User: I have a 74-residue minibinder for the DNA-binding transcriptional activator BglJ. How does it sit on the target?

Target: MENRIAKGNVALIEKCVMSSIGMKSLFDAFPDCQYKLHIFPTQSAFQKAMLSTPFSVVIFSLSAMREDRRMGLAYLAELAVNFPRVRRLVIADDDAEARLIDSLSPSPLDGVLSKASSLAQFAGKALFIIEQ

Starting design: SEEEEELEELLGEDDAFVLRFARNAILILARRNGLSYSEISPKTVLKIRRSVLEWFRELDEYEEEEEEEEEEEQ

Predicted structure:
Amino acid sequence: MENRIAKGNVALIEKCVMSSIGMKSLFDAFPDCQYKLHIFPTQSAFQKAMLSTPFSVVIFSLSAMREDRRMGLAYLAELAVNFPRVRRLVIADDDAEARLIDSLSPSPLDGVLSKASSLAQFAGKALFIIEQ
Amino acid sequence: SEEEEELEELLGEDDAFVLRFARNAILILARRNGLSYSEISPKTVLKIRRSVLEWFRELDEYEEEEEEEEEEEQ
Repeated sequence: MENRIAKGNVALIEKCVMSSIGMKSLFDAFPDCQYKLHIFPTQSAFQKAMLSTPFSVVIFSLSAMREDRRMGLAYLAELAVNFPRVRRLVIADDDAEARLIDSLSPSPLDGVLSKASSLAQFAGKALFIIEQ
Repeated sequence: SEEEEELEELLGEDDAFVLRFARNAILILARRNGLSYSEISPKTVLKIRRSVLEWFRELDEYEEEEEEEEEEEQ
């Protein structure tokens, strides 16, 4: 049996502690998962971490506040141009918001997830997008 | 490019934000098709700018509707 080596680092930008614990629990429940999860409460903390750690994926949990949402989406669009190999996902608060976010074409996002999904559906979709 | 820079100077921060976002979306489209930004037709550039503007407006309207519904339930 070969030693497991992480394929890459996954960033989650999420201010809600309970959501962060839930996501960490999902990653911990899959011992075959080859990605290491890093949780950042702010975009600024993630930006600093990028200086020393290569990330394969960033997952941005969007705020409902207009200015914060705009800043987060704008940042992901800049990442799409400047670091095209870093996959970009967002987490919307519900299915309706997720559909609205997903409607843009062309899009700087690689995928959109919804907090309204079951944990199994959320994890399956996230892993599918990340593995592509 | 020159049109985007000139427009950013003439518009307010919100309009400049939308145009910068659209510029990034156009660069992504160009890259996927093996083109430079300048090879994307002006018609397509305008279409994407309008789509991005409308998209942000829809997201803002969605949030406003959600706030109103929550207040009415109280």

Advisor: The structures and binding effects described here all come from computation, with nothing measured. The binder's second helix lays Phe17, Phe21 and Ile28 along a largely nonpolar target surface running from Arg70 to Val81 and over to Pro108. Its third helix sets Trp55 against target Leu73, Ile101 and Leu104, while Asp60 and Glu63 face the target's cluster of Arg66, Arg69 and Arg70.

User: What does E68Q/E69D do?

Advisor: Neither glutamate, both on the third helix, keeps any contact with the target. Predicted affinity is essentially unchanged. The replacements also stay clear, which probably explains the indifference.

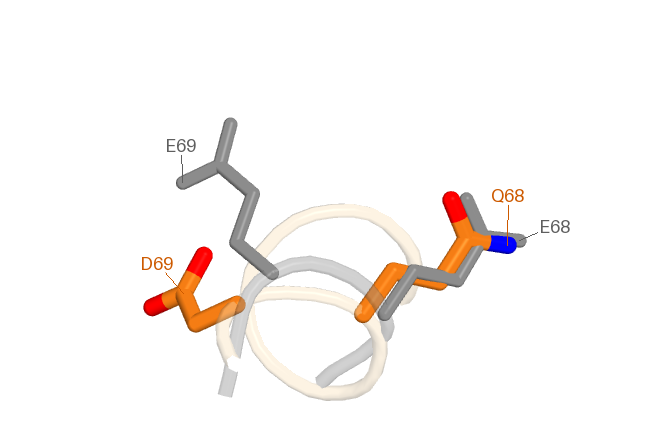
E68Q/E69D, with no target residue near enough to draw; in close-ups, old side chains are gray, new ones orange and target residues blue. Throughout, dashed lines are the polar contacts of just the one model drawn; only those that persist from model to model count as bonds in the text.

User: And F56H/E63L?

Advisor: Phe56 rests on target Arg70, and Glu63 touches target Ala64 and forms a salt bridge with Arg69. The design is predicted to bind far more weakly. His56 only grazes Arg70, Leu63 lies against Arg66 and Arg69 without offsetting their charge, and binder Asp60 loses its bridge to Arg69. Lost packing and lost charge pairing may both contribute.

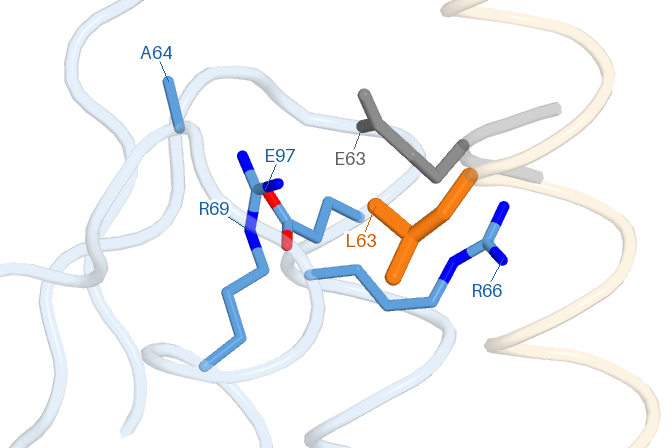
E63L beside target Ala64, Arg66, Arg69 and Glu97.

User: What about F21V/E63M?

Advisor: Besides Glu63, this replaces Phe21, which spans target Leu73, Ala74, Ala77, Leu104 and Pro108. Predicted affinity decreases. Val21 reaches only the alanines, and Met63 touches Arg69 but cannot form a salt bridge. An underfilled hydrophobic patch is one plausible cause, the missing charge another.

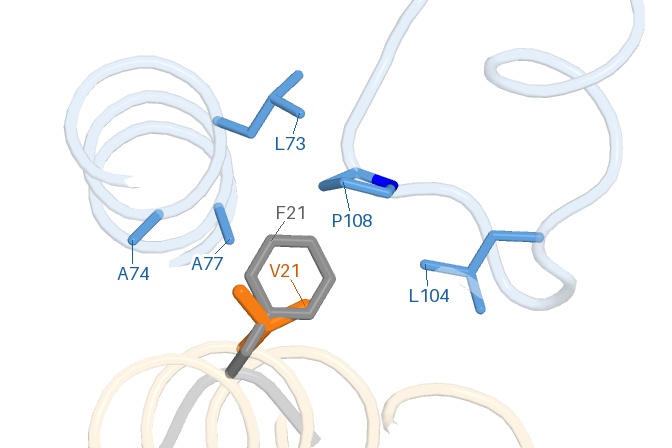
F21V among target Leu73, Ala74, Ala77, Leu104 and Pro108.

User: How does F21D/F56M fare?

Advisor: It replaces the rings on that patch and on target Arg70. The calculation strongly disfavors it and finds no reliable binding arrangement. Burying a charged aspartate among nonpolar residues is probably costly, though Met56 may share the blame.

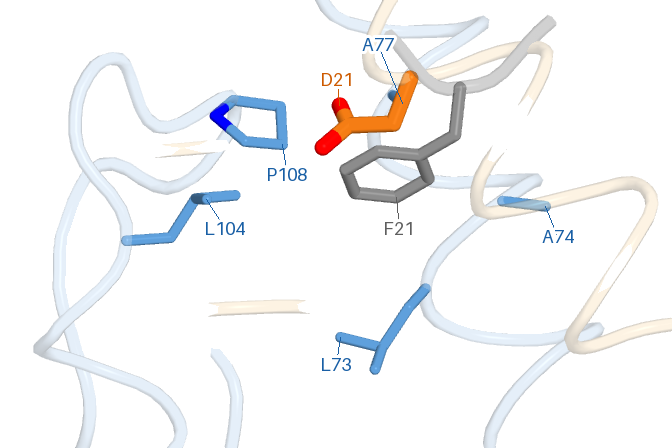
F21D laid onto the earlier design's pose, near target Leu73, Ala77 and Leu104.

User: What happens with F17Y/L27K/W55F?

Advisor: Phe17 covers target Arg70 and Ala74, and Leu27 touches Val81. Trp55, besides its hydrophobic contacts, hydrogen-bonds to the backbone of target Leu100 and Ile101. Together the changes are predicted to be harmless. Tyr17 hydrogen-bonds to Arg70, Lys27 still meets Val81, and Phe55 keeps the packing without the hydrogen bonds, suggesting that nonpolar bulk matters most there.

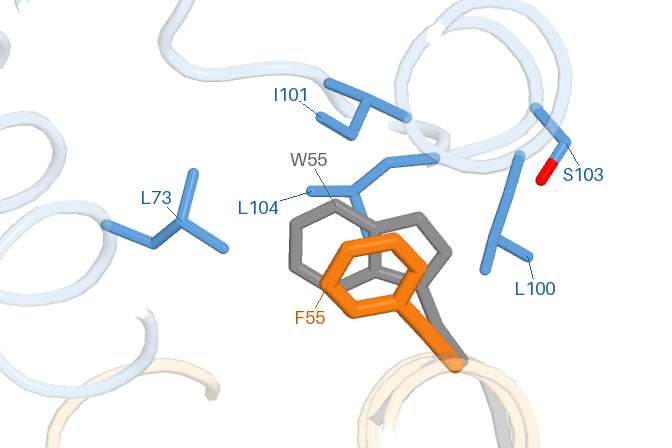
W55F with target Leu73, Leu100, Ile101 and Leu104.

User: And V45K/Y62L?

Advisor: Val45 makes no lasting contact, while Tyr62 hydrogen-bonds to target Asp94 and lies on Ala96, Glu97 and Leu100. The design scores level with the start. Lys45 stays off the target and Leu62 touches only Glu97, so the tyrosine's wider reach seems dispensable.

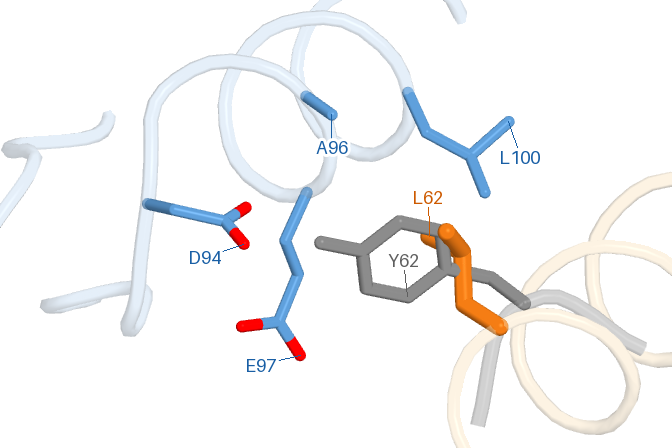
Y62L near target Asp94, Ala96, Glu97 and Leu100.

User: What does R31H/D60E/E63T do?

Advisor: Arg31 hydrogen-bonds to the backbone of target Ala80 and Val81, Asp60 pairs with the whole arginine cluster, and Glu63 with Arg69. Predicted affinity decreases sharply. His31 and Thr63 lose contact, and Glu60 bridges only Arg66 and Arg70. Leaving target Arg69 without either acidic partner may be the main cost.

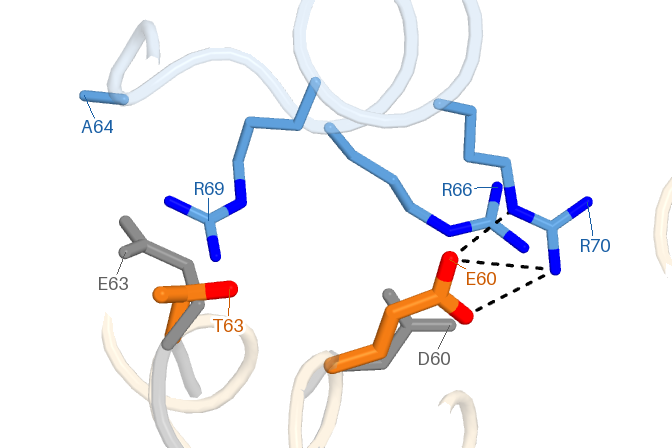
D60E/E63T facing target Arg66, Arg69 and Arg70.

User: How about R20I/R31G/V52I?

Advisor: Arg20 pairs with target Glu78, Arg31 holds the target backbone, and Val52 brushes target Leu104. The calculation is neutral on this design. Ile20 lies against Ala74 and Glu78, Gly31 touches nothing, and Ile52 still only brushes Leu104. Neither binder arginine looks essential. Glu63's bridge to target Arg69 also goes, though Asp60's remains.

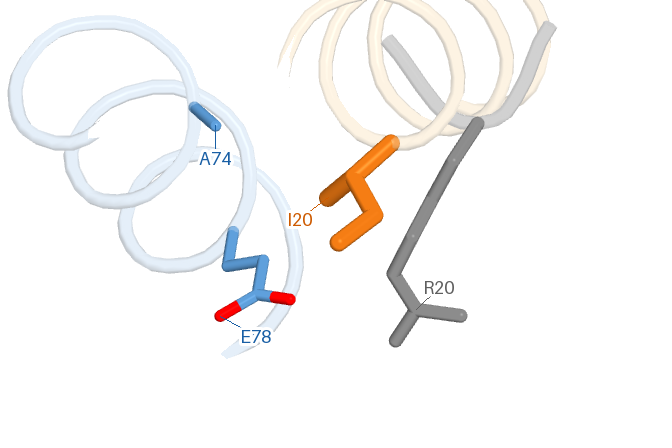
R20I beside target Ala74 and Glu78.

User: And D14L/L27M/R31L?

Advisor: Asp14 forms a salt bridge with target Arg66, while Leu27 and Arg31 meet the target around Val81. The design scores below the start. Leu14 loses contact, Met27 stays on Val81, and Leu31 hardly reaches Ala80 and Val81. Since Arg31 appears expendable, Asp14's lost bridge is the likelier cause, though it is not isolated.

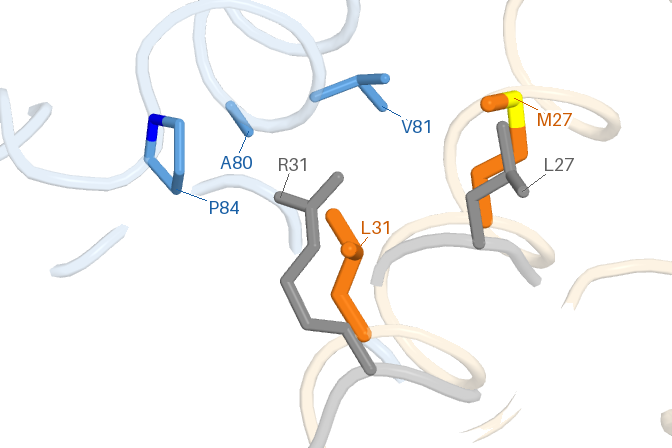
R31L/L27M near target Ala80, Val81 and Pro84.

User: What about F17M/V18I/D60G?

Advisor: Phe17 lies on target Arg70 and Ala74, Val18 skims Arg70, and Asp60 bridges the arginine cluster. Predicted affinity holds steady. Met17 and Ile18 reproduce the old contacts, while Gly60 gives up the salt bridges. Binder Asp14 and Glu63 remain, and may supply enough negative charge.

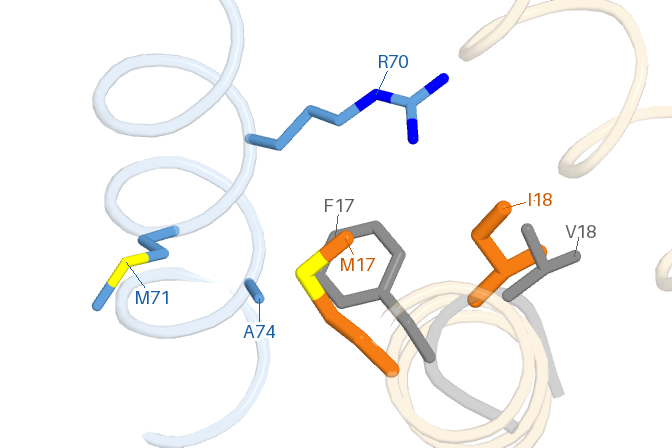
F17M/V18I with target Arg70, Met71 and Ala74.

User: How does F21M/N24Y/A25L fare?

Advisor: Phe21 fills the hydrophobic patch, Asn24 touches target Ala77 and Val81 and hydrogen-bonds to Glu78, and Ala25 grazes Pro106. The design is predicted to bind about as tightly as the start. Met21 keeps most of the patch but misses Leu104, which Leu25 now reaches, and Tyr24 lies across Ala77, Glu78 and Val81. The neighbors may compensate for the lost ring.

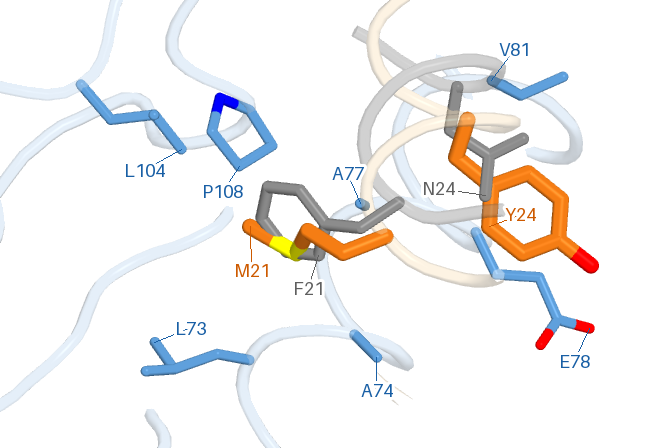
F21M/N24Y against target Leu73, Ala77, Glu78, Val81 and Leu104.

User: And F21L/I48F?

Advisor: Phe21 sits on the same patch, and Ile48, on the third helix, rests on target Pro106. The pair is predicted to be very harmful, with no dependable pose. Branched leucine may fit less well than flexible methionine, or Phe48 may crowd the proline's loop; there are no contacts to settle it.

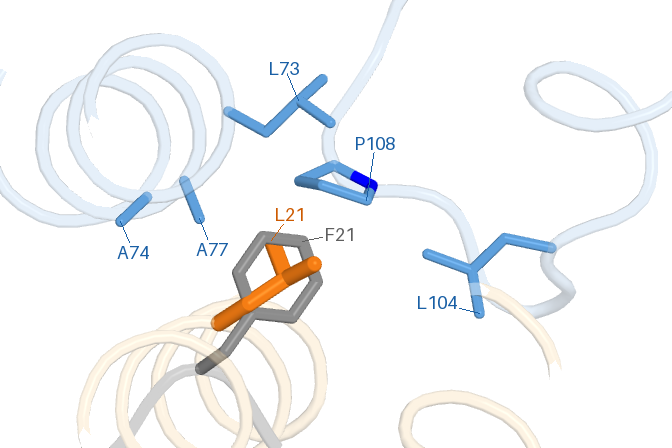
F21L with target Leu73, Ala74, Ala77, Leu104 and Pro108.

User: What does R31A/S51D/V52H do?

Advisor: Arg31 bonds to the backbone of target Ala80 and Val81, while Ser51 and Val52 only skim Leu104. Predicted affinity increases, making this the best design so far, and all three changes carry forward. Ala31 and Asp51 make no lasting contact, but His52 settles onto Leu104. Binder Trp55 gains a hydrogen bond to target Ser103, and Ala25 closes on Pro106. A snugger fit along this loop may explain the gain, though no single change can be credited.

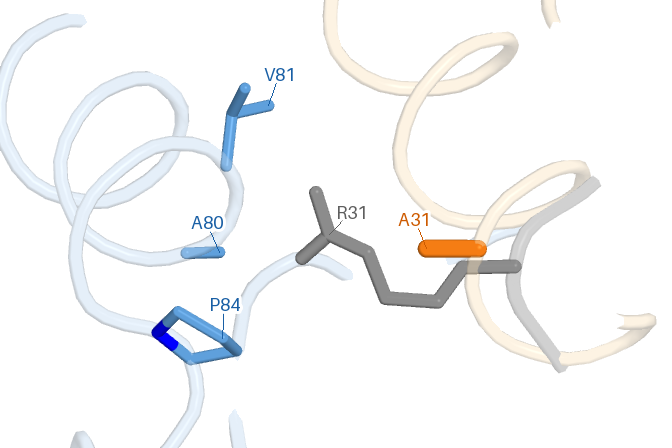
R31A near target Ala80, Val81 and Pro84.

User: From there, what about N24K/H52Y/E63W?

Advisor: Asn24 touches target Ala77 and Val81, His52 rests on Leu104, and Glu63 now bridges Arg69 and Arg70. The design scores far below the best so far. Lys24 adds contact with Glu78, Tyr52 hydrogen-bonds to the Pro106 backbone, and Trp63 lies on Arg66 and Arg69 and hydrogen-bonds to Glu97. These gains may not repay the lost salt bridges and the loosened packing of binder Ala25, Trp55 and Leu59.

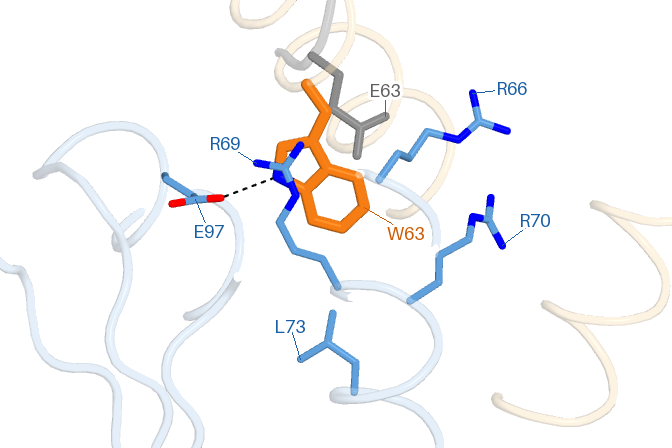
E63W among target Arg66, Arg69, Arg70 and Glu97.

User: And I28F/H52W?

Advisor: Ile28 fits against target Ala80 and Pro108, and His52 against Leu104. Predicted affinity decreases steeply, and no convincing pose emerges. Both replacements are larger, so crowding is a reasonable guess.

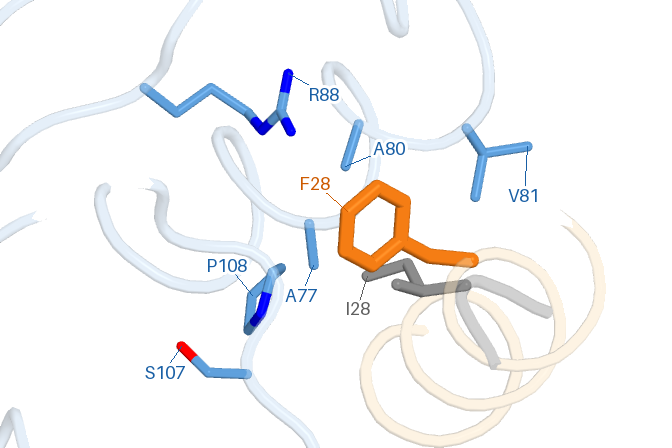
I28F near target Ala80, Val81, Ser107 and Pro108.

User: How about F21W/H52K?

Advisor: Both old residues touch target Leu104, and Phe21 also covers Leu73, Ala74 and Ala77. This design is strongly disfavored by the calculation. Trp21 keeps those contacts, while Lys52 leaves Leu104 for a hydrogen bond to the Ser105 backbone. Binder Asp14 and Asp60 lose their bridges to target Arg66, so the larger ring or the lost histidine packing may shift the binder.

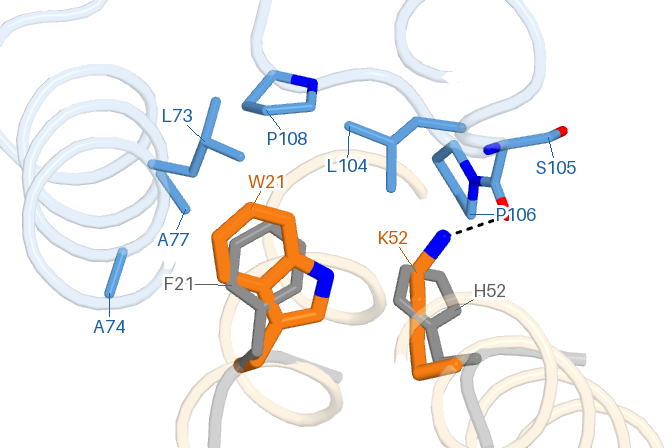
F21W/H52K with target Leu73, Ala77, Leu104 and Ser105.

User: What happens with N24F/R32Q/I48A?

Advisor: Asn24 meets target Ala77 and Val81, Arg32 hydrogen-bonds to the Ser107 backbone, and Ile48 touches Pro106. Binding is predicted to be much weaker. Phe24 adds contact with Glu78 and Ala48 still reaches Pro106, but Gln32 lets go, and Trp55 loses its bond to target Ser103. Since tyrosine was tolerated at 24, a looser hold on the loop seems the likelier cause.

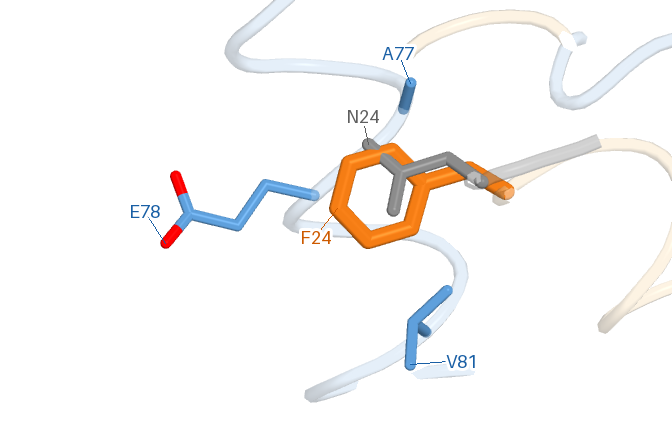
N24F beside target Ala77, Glu78 and Val81.

User: And N24S/I28T?

Advisor: Asn24 lies on target Ala77 and Val81, and Ile28 on Ala80 and Pro108. The changes are predicted to be harmful. Ser24 hydrogen-bonds to the Ala77 backbone but leaves Val81, Thr28 makes only glancing contacts, and binder Arg32 loses its bond to Ser107. These smaller, polar side chains probably leave nonpolar surface uncovered.

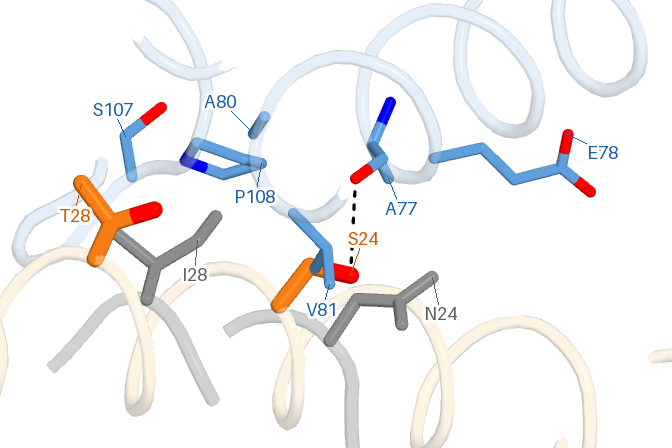
N24S/I28T near target Ala77, Ala80, Val81 and Pro108.

User: What does L27K/E66R do?

Advisor: Leu27 touches target Val81, and binder Glu66 sits near the similarly charged target Asp94. The design is predicted to bind more tightly, and both changes are kept. Lys27 stays on Val81, which binder Ile28 now reaches too. The binder's new Arg66 forms a salt bridge with target Asp93, despite lying near target Arg69. Trading repulsion for attraction is the likely gain, although Lys27 may contribute.

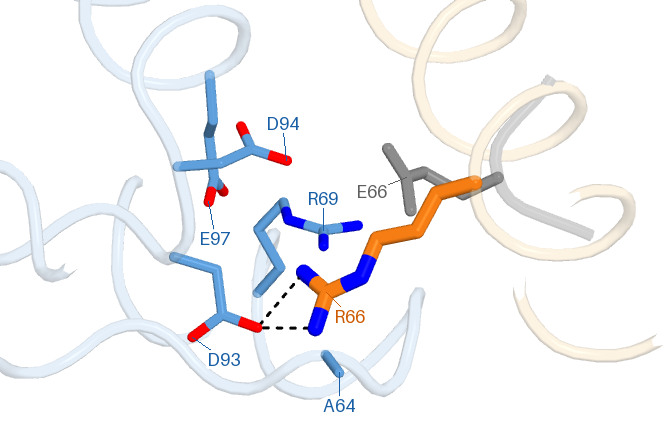
E66R with target Arg69, Asp93, Asp94 and Glu97.

User: Which design is best overall?

Advisor: That one, which carries L27K/R31A/S51D/V52H/E66R. It is predicted to bind much more tightly than the start, with a confidently modelled interface.

Final design: SEEEEELEELLGEDDAFVLRFARNAIKILAARNGLSYSEISPKTVLKIRRDHLEWFRELDEYEEEREEEEEEEQ

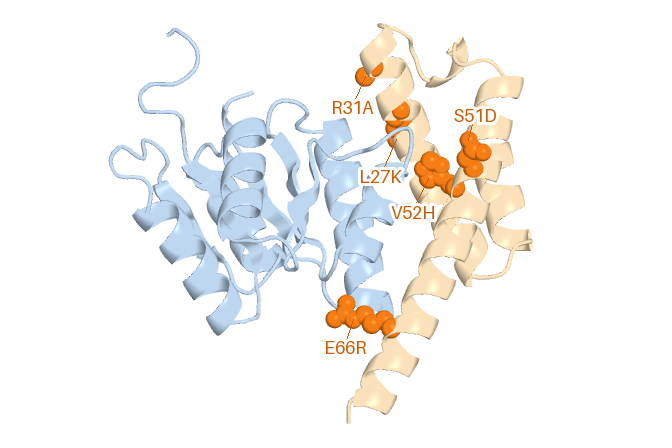
The final complex, with the target pale blue, the binder pale orange and side chains that differ from the start as orange spheres.

User: So what does this target want from a binder?

Advisor: The predictions favor a well-fitted hydrophobic center: Phe21 over target Leu73, Ala74, Ala77 and Leu104, an aromatic at 55 near Leu100 and Ile101, and Ile28 against Ala80 and Pro108. Along the target loop from Leu104 to Pro108, they favor His52, Ile48 and Arg32. Charges should match locally, with Asp14 and Glu63 facing the target's arginine cluster, Phe56 resting on Arg70, and an arginine at binder position 66 toward target Asp93. Binder positions 17, 20, 27, 31, 60 and 62 look more forgiving.

Most changes come in groups, so the warnings are inferences. The predictions argue against removing the acid at 63, shrinking or enlarging Ile28, putting bigger rings at 52, and placing small, charged or oversized residues at 21, where only methionine, alongside larger neighbors, holds its own.